# Fitting Antibody Side Chains to UPF0250 Protein Ssed_3490

A site that mixes nonpolar patches with charged side chains asks two things of an antibody: it must cover the greasy surface, and it must offer partners to any polar groups it takes out of water. The helices, strands and loops of UPF0250 protein Ssed_3490, from Gammaproteobacteria, posed this problem to a series of antibody Fv variants.

Target sequence: MLDTKFDELMEFPCAFPYKVVGDASSTLADRVVEVVQRHVPGDYAPTSKTSSKGTYNSITIRVTVQSKEQVETLYTELAAIEGVKRVL

Starting Fv: VH: QVQLVQSGAEVKKPGASVKVSCKASGYTFTKRTIHWVRQAPGQGLEWMGRIKPNSGDTKYAPRLQDRVTMTRDTSTSTVYMELSSLRSEDTAVYYCARLDEPTIDYWGQGTTVTVSS VL: DVVMTQSPLSLPVTLGQPASISCKSSQSLGTKFGPSFLNWFQQRPGQSPRRLIYWMGWRDSGVPDRFSGSGSGTDFTLKISRVEAEDVGVYYCMQAYAFPLTFGQGTRLEIK

Modelled complex:
């Protein structure tokens, strides 16, 4: 479990940006949205970028989070997506 | 447009206190933490502490915690930083700032406090 | 307190050339699956500071893309791909991992 100090430095609710970097895949953005929707239902329009060598996709999604615990849960769940290498 | 507007320059003698104000506008005052950062002449930046305007909760740098007090007035959207028992090394520009991650930062214009005998 | 050490402290650069500033922390500022709590600030002459980078590599809105941040653990770097005249000023790293928040000593960037 991730232990962070977000609630000491931030006010909630907060529009929190996640950047999910994983193996290049046409379905990665949809899988990211699926994870986020399970925890924070809403309308999402993630953006996608491909690395210069085409090996990786970077998905950016902004999620309005209500607590430190929700921030940490999303980091953990996004990192568990197949093919994900980093969540920033 | 977000603005943080600070009170004017102060000249103080050693042993006195100074109270600097920082008036916020352009956003919901109670939703964002305000930090205080100072900069002695020709020197780097030093974090002094922060206040959460909604609750009034404060956290201070340990080096200053016995001399610094931060307060706020939600009716005027203003935070205050008071530094007591002033010494010559407290001569600095004092900034209030919104430094919350991930949102964009905003800084006051700075308040010069000069402590001289 | 977490000590932040910058190098170089003075950085003369030719216009249009790259610049690189190092910042080292006395302890780790993050984990593998979360942000590194490392910010970069710019202070132009006579102005208040301005944040350029938060969480090691995230650029603030309105910051030119010639600025980039990288690093991990205790070693962090700010890069300017092509220095412009408006980039003159002092650059500070800051950690937001542990209280008190602490800054590096600053790097003065000047045009030669």
């Amino acid at each position: 479990m991730l232990d962070t100090k977000f609630d000491e430095l931030m006010e909630f609710p907060c529009a929190f940006p996640y950047k999910v970097v994983g193996d290049a895949s046409s379905t990665l953005a949809d899988r990211v949205v699926e994870v986020v929707q399970r925890h924070v239902p809403g309308d999402y329009a993630p953006t996608s970028k491909t690395s210069s060598k085409g090996t990786y996709n970077s998905i950016t999604i902004r999620v309005t989070v209500q607590s430190k615990e929700q921030v940490e849960t999303l980091y953990t769940e996004l990192a568990a997506i197949e093919g994900v290498k980093r969540v920033l | 447009q977000v603005q943080l507007v600070q009170s004017g320059a102060e000249v103080k003698k050693p042993g006195a206190s100074v109270k600097v104000s920082c008036k916020a506008s352009g956003y919901t005052f109670t939703k964002r933490t305000i930090h205080w950062v100072r900069q002695a002449p020709g020197q780097g930046l030093e974090w002094m502490g922060r206040i959460k305007p909604n609750s009034g909760d404060t956290k201070y740098a340990p080096r200053l915690q016995d001399r610094v007090t931060m307060t706020r007035d939600t009716s005027t959207s203003t935070v205050y930083m008071e530094l007591s028992s002033l010494r010559s090394e407290d001569t600095a520009v004092y900034y209030c700032a919104r430094l919350d991650e991930p949102t964009i930062d905003y800084w006051g214009q700075g308040t010069t406090v000069t402590v001289s005998s | 307190d977490v000590v932040m050490t910058q190098s170089p402290l003075s950085l003369p650069v030719t216009l249009g050339q790259p610049a690189s500033i190092s910042c080292k922390s006395s302890q780790s500022l993050g984990t593998k699956f979360g942000p590194s709590f490392l910010n970069w600030f710019q202070q132009r002459p006579g102005q208040s500071p301005r944040r350029l980078i938060y969480w090691m590599g995230w650029r603030d809105s309105g910051v030119p893309d010639r600025f980039s941040g990288s690093g991990s653990g205790t070693d962090f770097t700010l890069k300017i791909s092509r220095v412009e005249a408006e980039d003159v000023g002092v650059y500070y790293c800051m950690q937001a991992y542990a209280f008190p928040l602490t800054f590096g000593q600053g790097t003065r960037l000047e045009i030669k």

Numbering runs sequentially along each chain. All structures and outcomes were computed, and none was measured in an experiment.

In the starting model, heavy-chain T33, R50 and K52 made polar contacts with target E11, E8 and D7, respectively. Light-chain aromatic residues covered a nonpolar surface that included target F6, F16 and P17. Each round was made from and compared with the parent sequence, meaning the best design up to that point.

## Round 1: light-chain W58→N

Light-chain W58→N left predicted binding about the same. The tryptophan had lain against target P17, K19 and T60, whereas asparagine hydrogen-bonded to K19. The new bond, along with small shifts elsewhere, may have offset the lost packing. The parent sequence kept tryptophan.

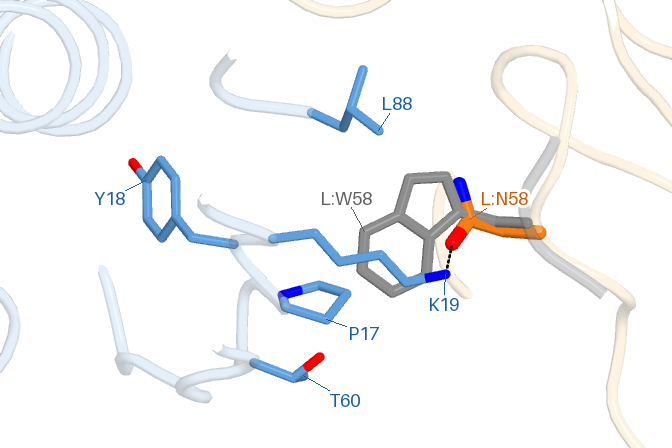
Light-chain W58→N, with the old side chain gray, the new one orange, and target P17, Y18, K19, T60 and L88 blue. The close-ups each come from a single predicted structure, whose polar contacts are dashed; the text goes by what most predictions agree on, which may be fewer bonds.

## Round 2: heavy-chain K52→Y

Heavy-chain K52→Y was predicted to destabilize the complex and was set aside. Lysine had donated a hydrogen bond to the backbone of target D7. The variant could not be placed reliably, so its contacts were unknown. A flexible cation plausibly suited this acidic stretch better than a bulky neutral ring.

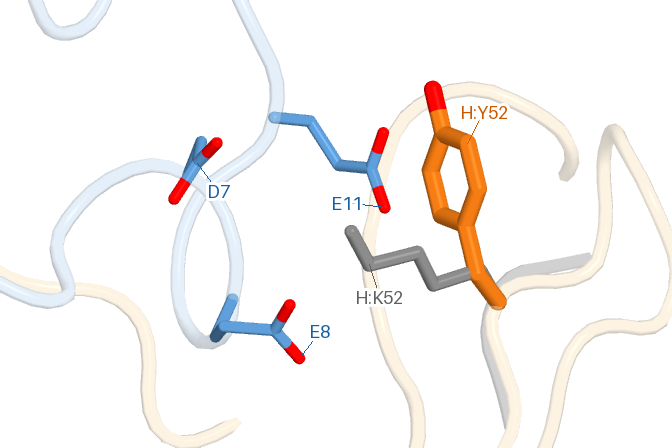
Heavy-chain K52→Y, laid onto the parent's pose, with target D7, E8 and E11.

## Round 3: heavy-chain K52→Y + light-chain F99→Y

Heavy-chain K52→Y + light-chain F99→Y gave a predicted loss, and neither was kept. In the parent, the lysine bonded to the target D7 backbone and the phenylalanine rested on target E8 and L9. Again the variant's placement was uncertain. Because K52→Y had been unfavorable alone, no blame could be assigned to F99→Y.

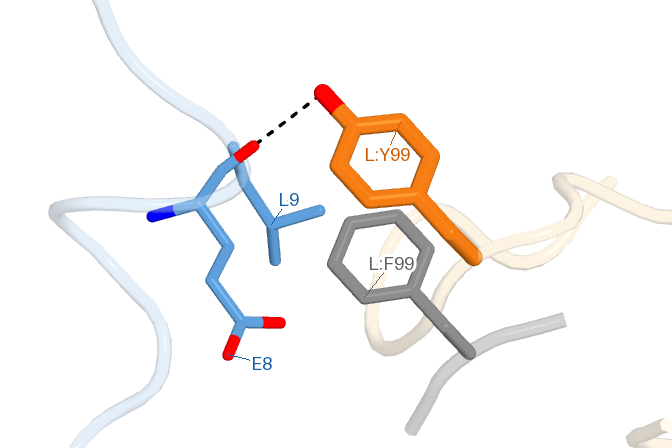
Light-chain F99→Y with target E8 and L9.

## Round 4: light-chain Y97→F

Predicted affinity was essentially unchanged by light-chain Y97→F. Tyrosine had hydrogen-bonded to target K5 through its own backbone, while phenylalanine only grazed K5. Neither that bond nor the ring hydroxyl seemed to contribute much, and the parent sequence stood.

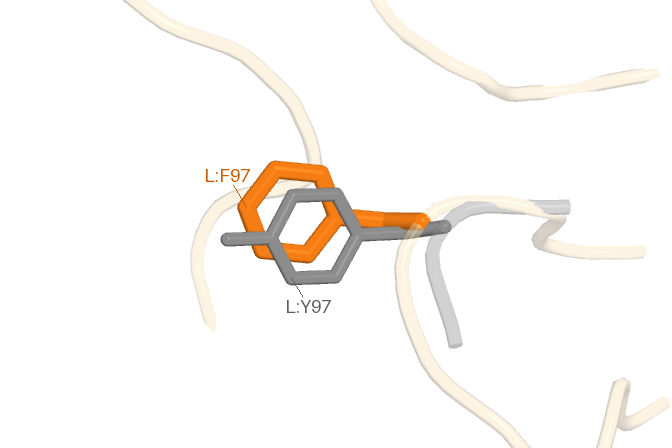
Light-chain Y97→F, with no target residue near enough to be drawn.

## Round 5: light-chain L101→S

Light-chain L101→S brought neither a predicted gain nor a loss and was not adopted. Leucine had only brushed target L9, and serine made no lasting contact. Light-chain F37 picked up L9, while light-chain F99 lost target E8. The leucine was probably too peripheral for its size to matter.

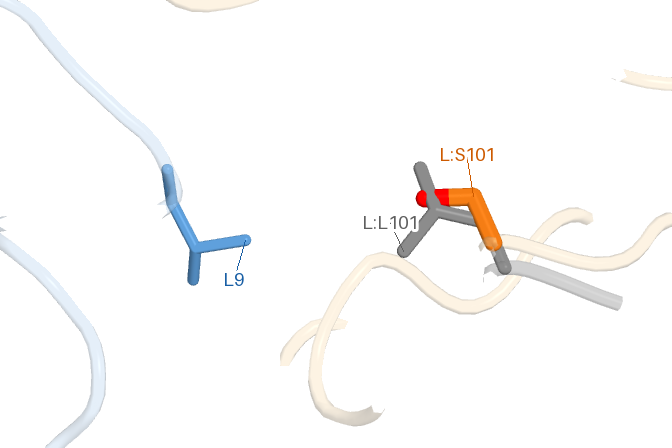
Light-chain L101→S beside target L9.

## Round 6: light-chain F99→W

With light-chain F99→W, the Fv was predicted to bind about as tightly as before. The larger ring retained target E8 and L9 and also reached K5, but heavy-chain K52 lost its bond to the target D7 backbone. Contacts were apparently redistributed without net benefit, so phenylalanine stayed.

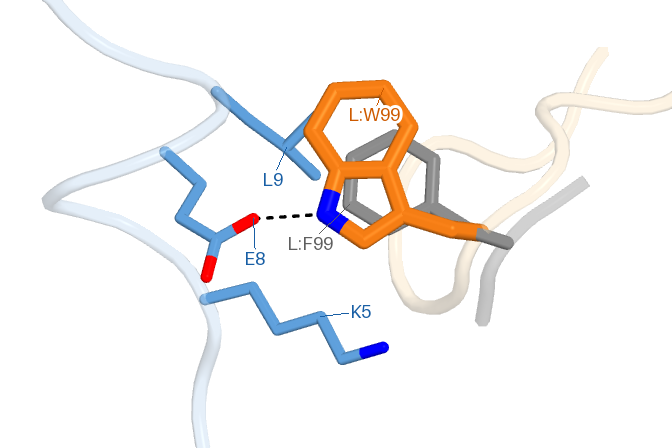
Light-chain F99→W with target K5, E8 and L9.

## Round 7: heavy-chain R32→I

Heavy-chain R32→I was neutral in the prediction and was not carried forward. Both side chains made only glancing contact with target E11, although heavy-chain D100 gained packing against target L9. The arginine had formed no salt bridge with E11, which may explain why its charge was dispensable.

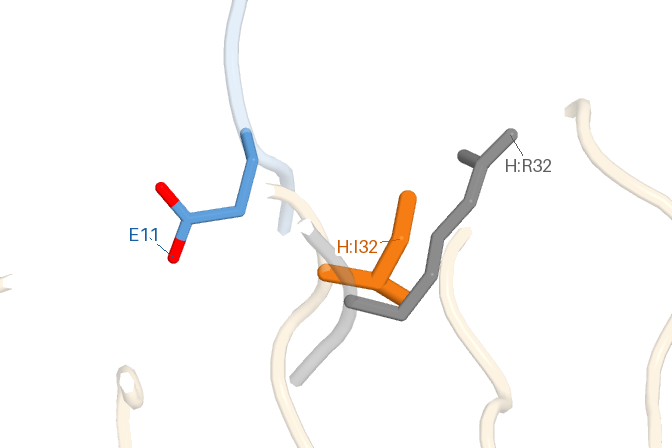
Heavy-chain R32→I beside target E11.

## Round 8: heavy-chain P102→M

The heavy-chain P102→M variant was predicted to bind more weakly, so proline remained. Its compact ring in CDR-H3 had sat against target C14 and P17, and no trustworthy arrangement emerged for methionine. Proline restricts the backbone as well as supplying nonpolar surface, so a long, flexible replacement may have disturbed both loop shape and fit.

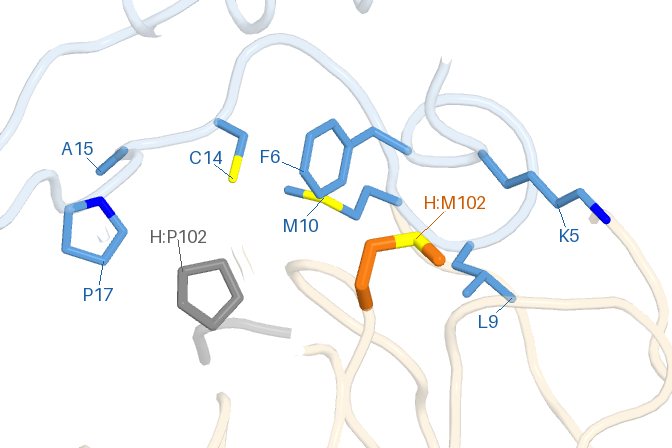
Heavy-chain P102→M, laid onto the parent's pose, with target K5, F6, L9, M10, C14, A15 and P17.

## Round 9: light-chain F33→N

Light-chain F33→N was predicted to stabilize the complex and entered the parent sequence. Phenylalanine had simply leaned on target A79. Asparagine preserved that contact and added a hydrogen bond to the backbone of target V87. Nearby, the light-chain K32 backbone bonded to target R86 and light-chain F37 reached target T4, while heavy-chain K52 released target D7.

A small amide can pair with a strand's backbone in a way that a phenyl ring cannot, which probably helped CDR-L1 settle against the target.

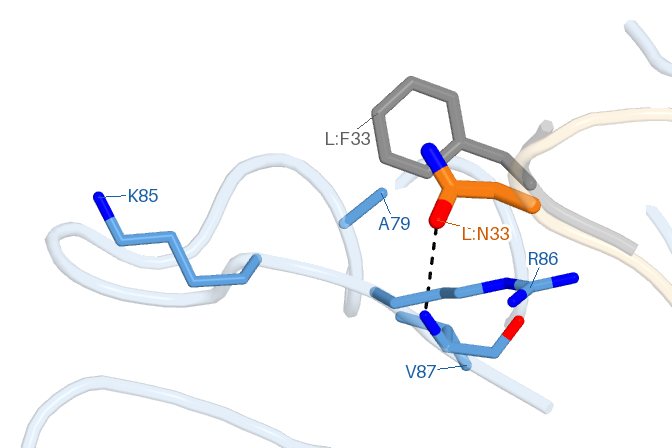
Light-chain F33→N with target A79, K85, R86 and V87.

## Round 10: light-chain G34→N

A predicted loss followed light-chain G34→N, and glycine was retained. Glycine had formed a backbone-to-backbone hydrogen bond with target V87, whereas asparagine merely skimmed target L2, Y75 and V87. The bond from light-chain K32 to target R86 also disappeared, as did heavy-chain contacts with target L9 and E11. Adding a side chain likely prevented the close approach or loop conformation needed for backbone pairing.

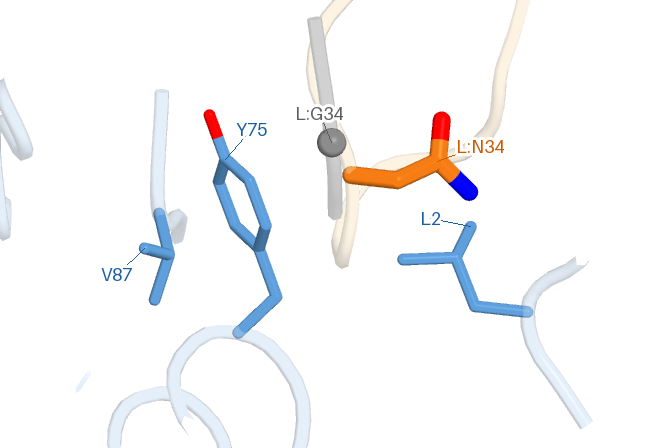
Light-chain G34→N with target L2, Y75 and V87.

## Round 11: heavy-chain R32→K

Heavy-chain R32→K made no appreciable difference to predicted binding, and arginine stayed. In this parent it lay against target E11, which lysine scarcely reached. Heavy-chain R50 and K52 gained bonds to the target backbone, but heavy-chain E101 lost its own, some packing lapsed, and heavy-chain D57 approached the like-charged target E8. These shifts may have cancelled out.

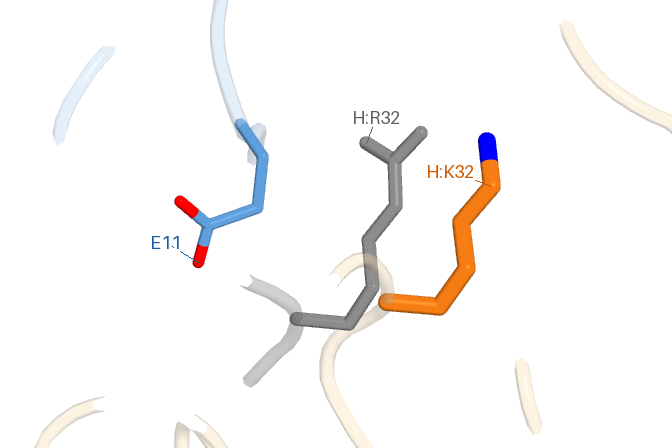
Heavy-chain R32→K beside target E11.

## Round 12: heavy-chain T33→G

The modelled complex was about equally stable with heavy-chain T33→G, leaving the parent sequence unchanged. Threonine no longer held its initial bond to target E11 in this parent, and glycine made only marginal contact there. Other contacts came and went, but removing the side chain itself seemed to cost little.

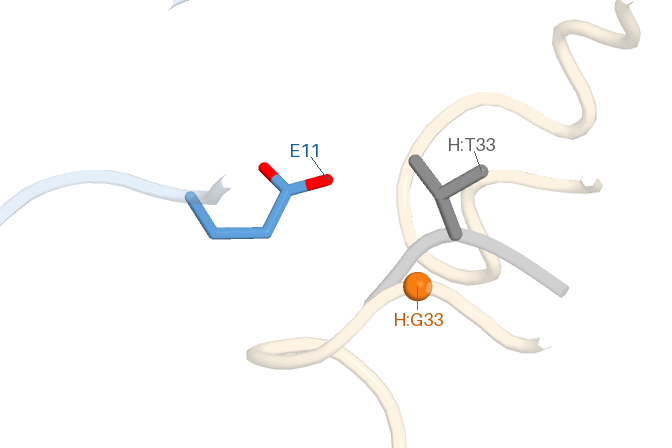
Heavy-chain T33→G beside target E11.

## Round 13: light-chain S36→I + A98→E

With light-chain S36→I + A98→E, the Fv was predicted to bind more tightly, and both replacements joined the parent sequence. Isoleucine lightly touched target R86, where serine had made no consistent contact. Glutamate, like the alanine before it, only grazed target K5. Heavy-chain E101 lost its backbone bond to target L9, and light-chain F37 lost target T4. These contacts did not explain the gain, and neither replacement was tested alone.

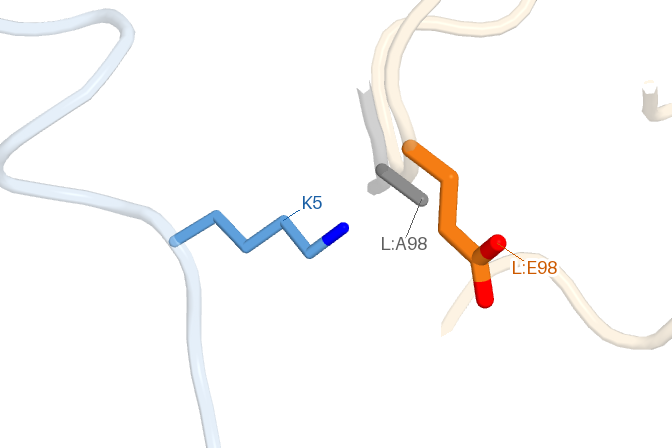
Light-chain A98→E beside target K5.

## Round 14: light-chain G57→I

Light-chain G57→I produced a large predicted gain and was carried forward. Glycine had offered the target no stable contact, while isoleucine nestled against target K19 and L88. Neighboring light-chain M56 also engaged L88, light-chain N33 settled against target A79, and heavy-chain E101 recovered its backbone bond to target L9.

Leucine and the hydrocarbon stem of lysine both present nonpolar surface. The branched side chain probably filled unused space beside them and helped seat the surrounding loops.

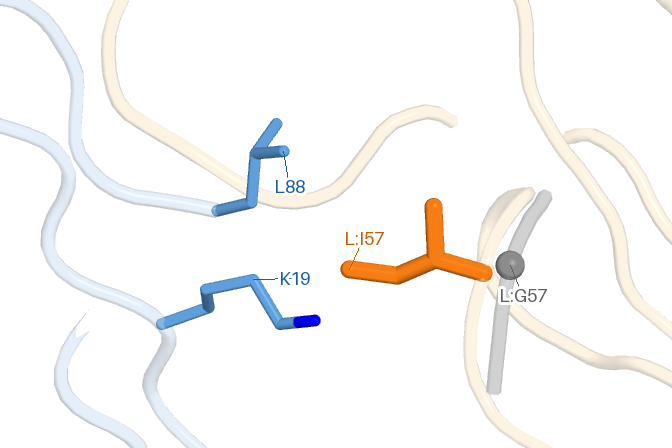
Light-chain G57→I with target K19 and L88.

## Round 15: light-chain G34→L

Light-chain G34→L was predicted to destabilize the complex severely and was rejected. Leucine found target T4 but gave up glycine's backbone bond to target V87. Also lost were the bonds from light-chain K32 to target R86 and from heavy-chain E101 to target L9, along with the contact between light-chain M56 and target L88. New packing around target L9 did not compensate. Since polar and nonpolar replacements both fared worse here, the likely problem was having a side chain at all.

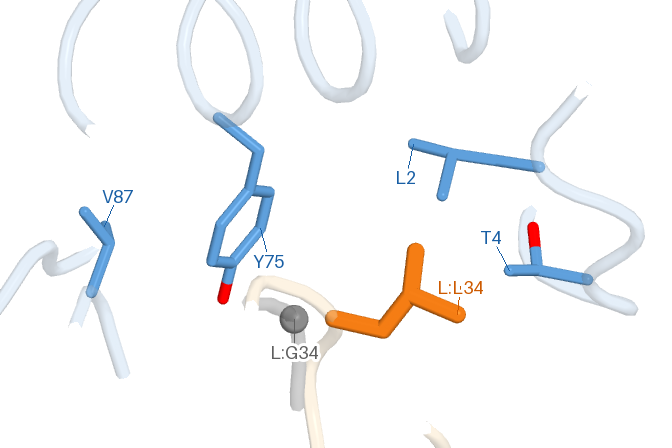
Light-chain G34→L with target L2, T4, Y75 and V87.

## The resulting design

The best design carried light-chain F33→N + S36→I + G57→I + A98→E. It was predicted to bind far more tightly than the starting Fv, and its interface was modelled with confidence.

Final Fv: VH: QVQLVQSGAEVKKPGASVKVSCKASGYTFTKRTIHWVRQAPGQGLEWMGRIKPNSGDTKYAPRLQDRVTMTRDTSTSTVYMELSSLRSEDTAVYYCARLDEPTIDYWGQGTTVTVSS VL: DVVMTQSPLSLPVTLGQPASISCKSSQSLGTKNGPIFLNWFQQRPGQSPRRLIYWMIWRDSGVPDRFSGSGSGTDFTLKISRVEAEDVGVYYCMQAYEFPLTFGQGTRLEIK

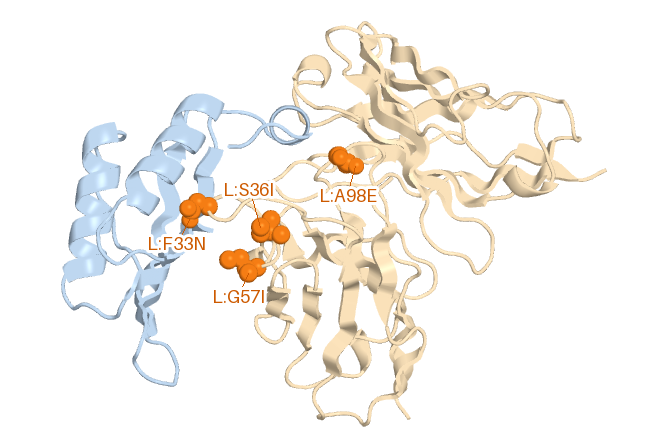
The whole final complex, with the target pale blue, the binder pale orange, and side chains that differ from the start as orange spheres.

## What this target wants from a binder

Along the target strand at R86 and V87, the predictions favored close hydrogen bonding by CDR-L1, with a small amide at light-chain position 33 and glycine at 34. Beside target K19 and L88, they strongly favored a branched nonpolar side chain at light-chain position 57. Light-chain I36 and E98 were supported only as a pair.

In the final model, light-chain P35, F37, Y54, W55 and W58, together with heavy-chain P102, covered the nonpolar surface around target F6 and P17. Proline was preferred to methionine at heavy-chain 102, light-chain 58 tolerated asparagine, and the others were not varied. The acidic target E8 was met by positive charges from heavy-chain R50 and K52.

The predictions argued against adding a side chain at light-chain 34, placing tyrosine at heavy-chain 52, or putting a long, flexible residue at heavy-chain 102. They were largely indifferent to the single replacements tried at heavy-chain 32 and 33 and light-chain 97, 99 and 101. Overall, they favored adding nonpolar bulk where there appeared to be room and staying small where the two backbones met.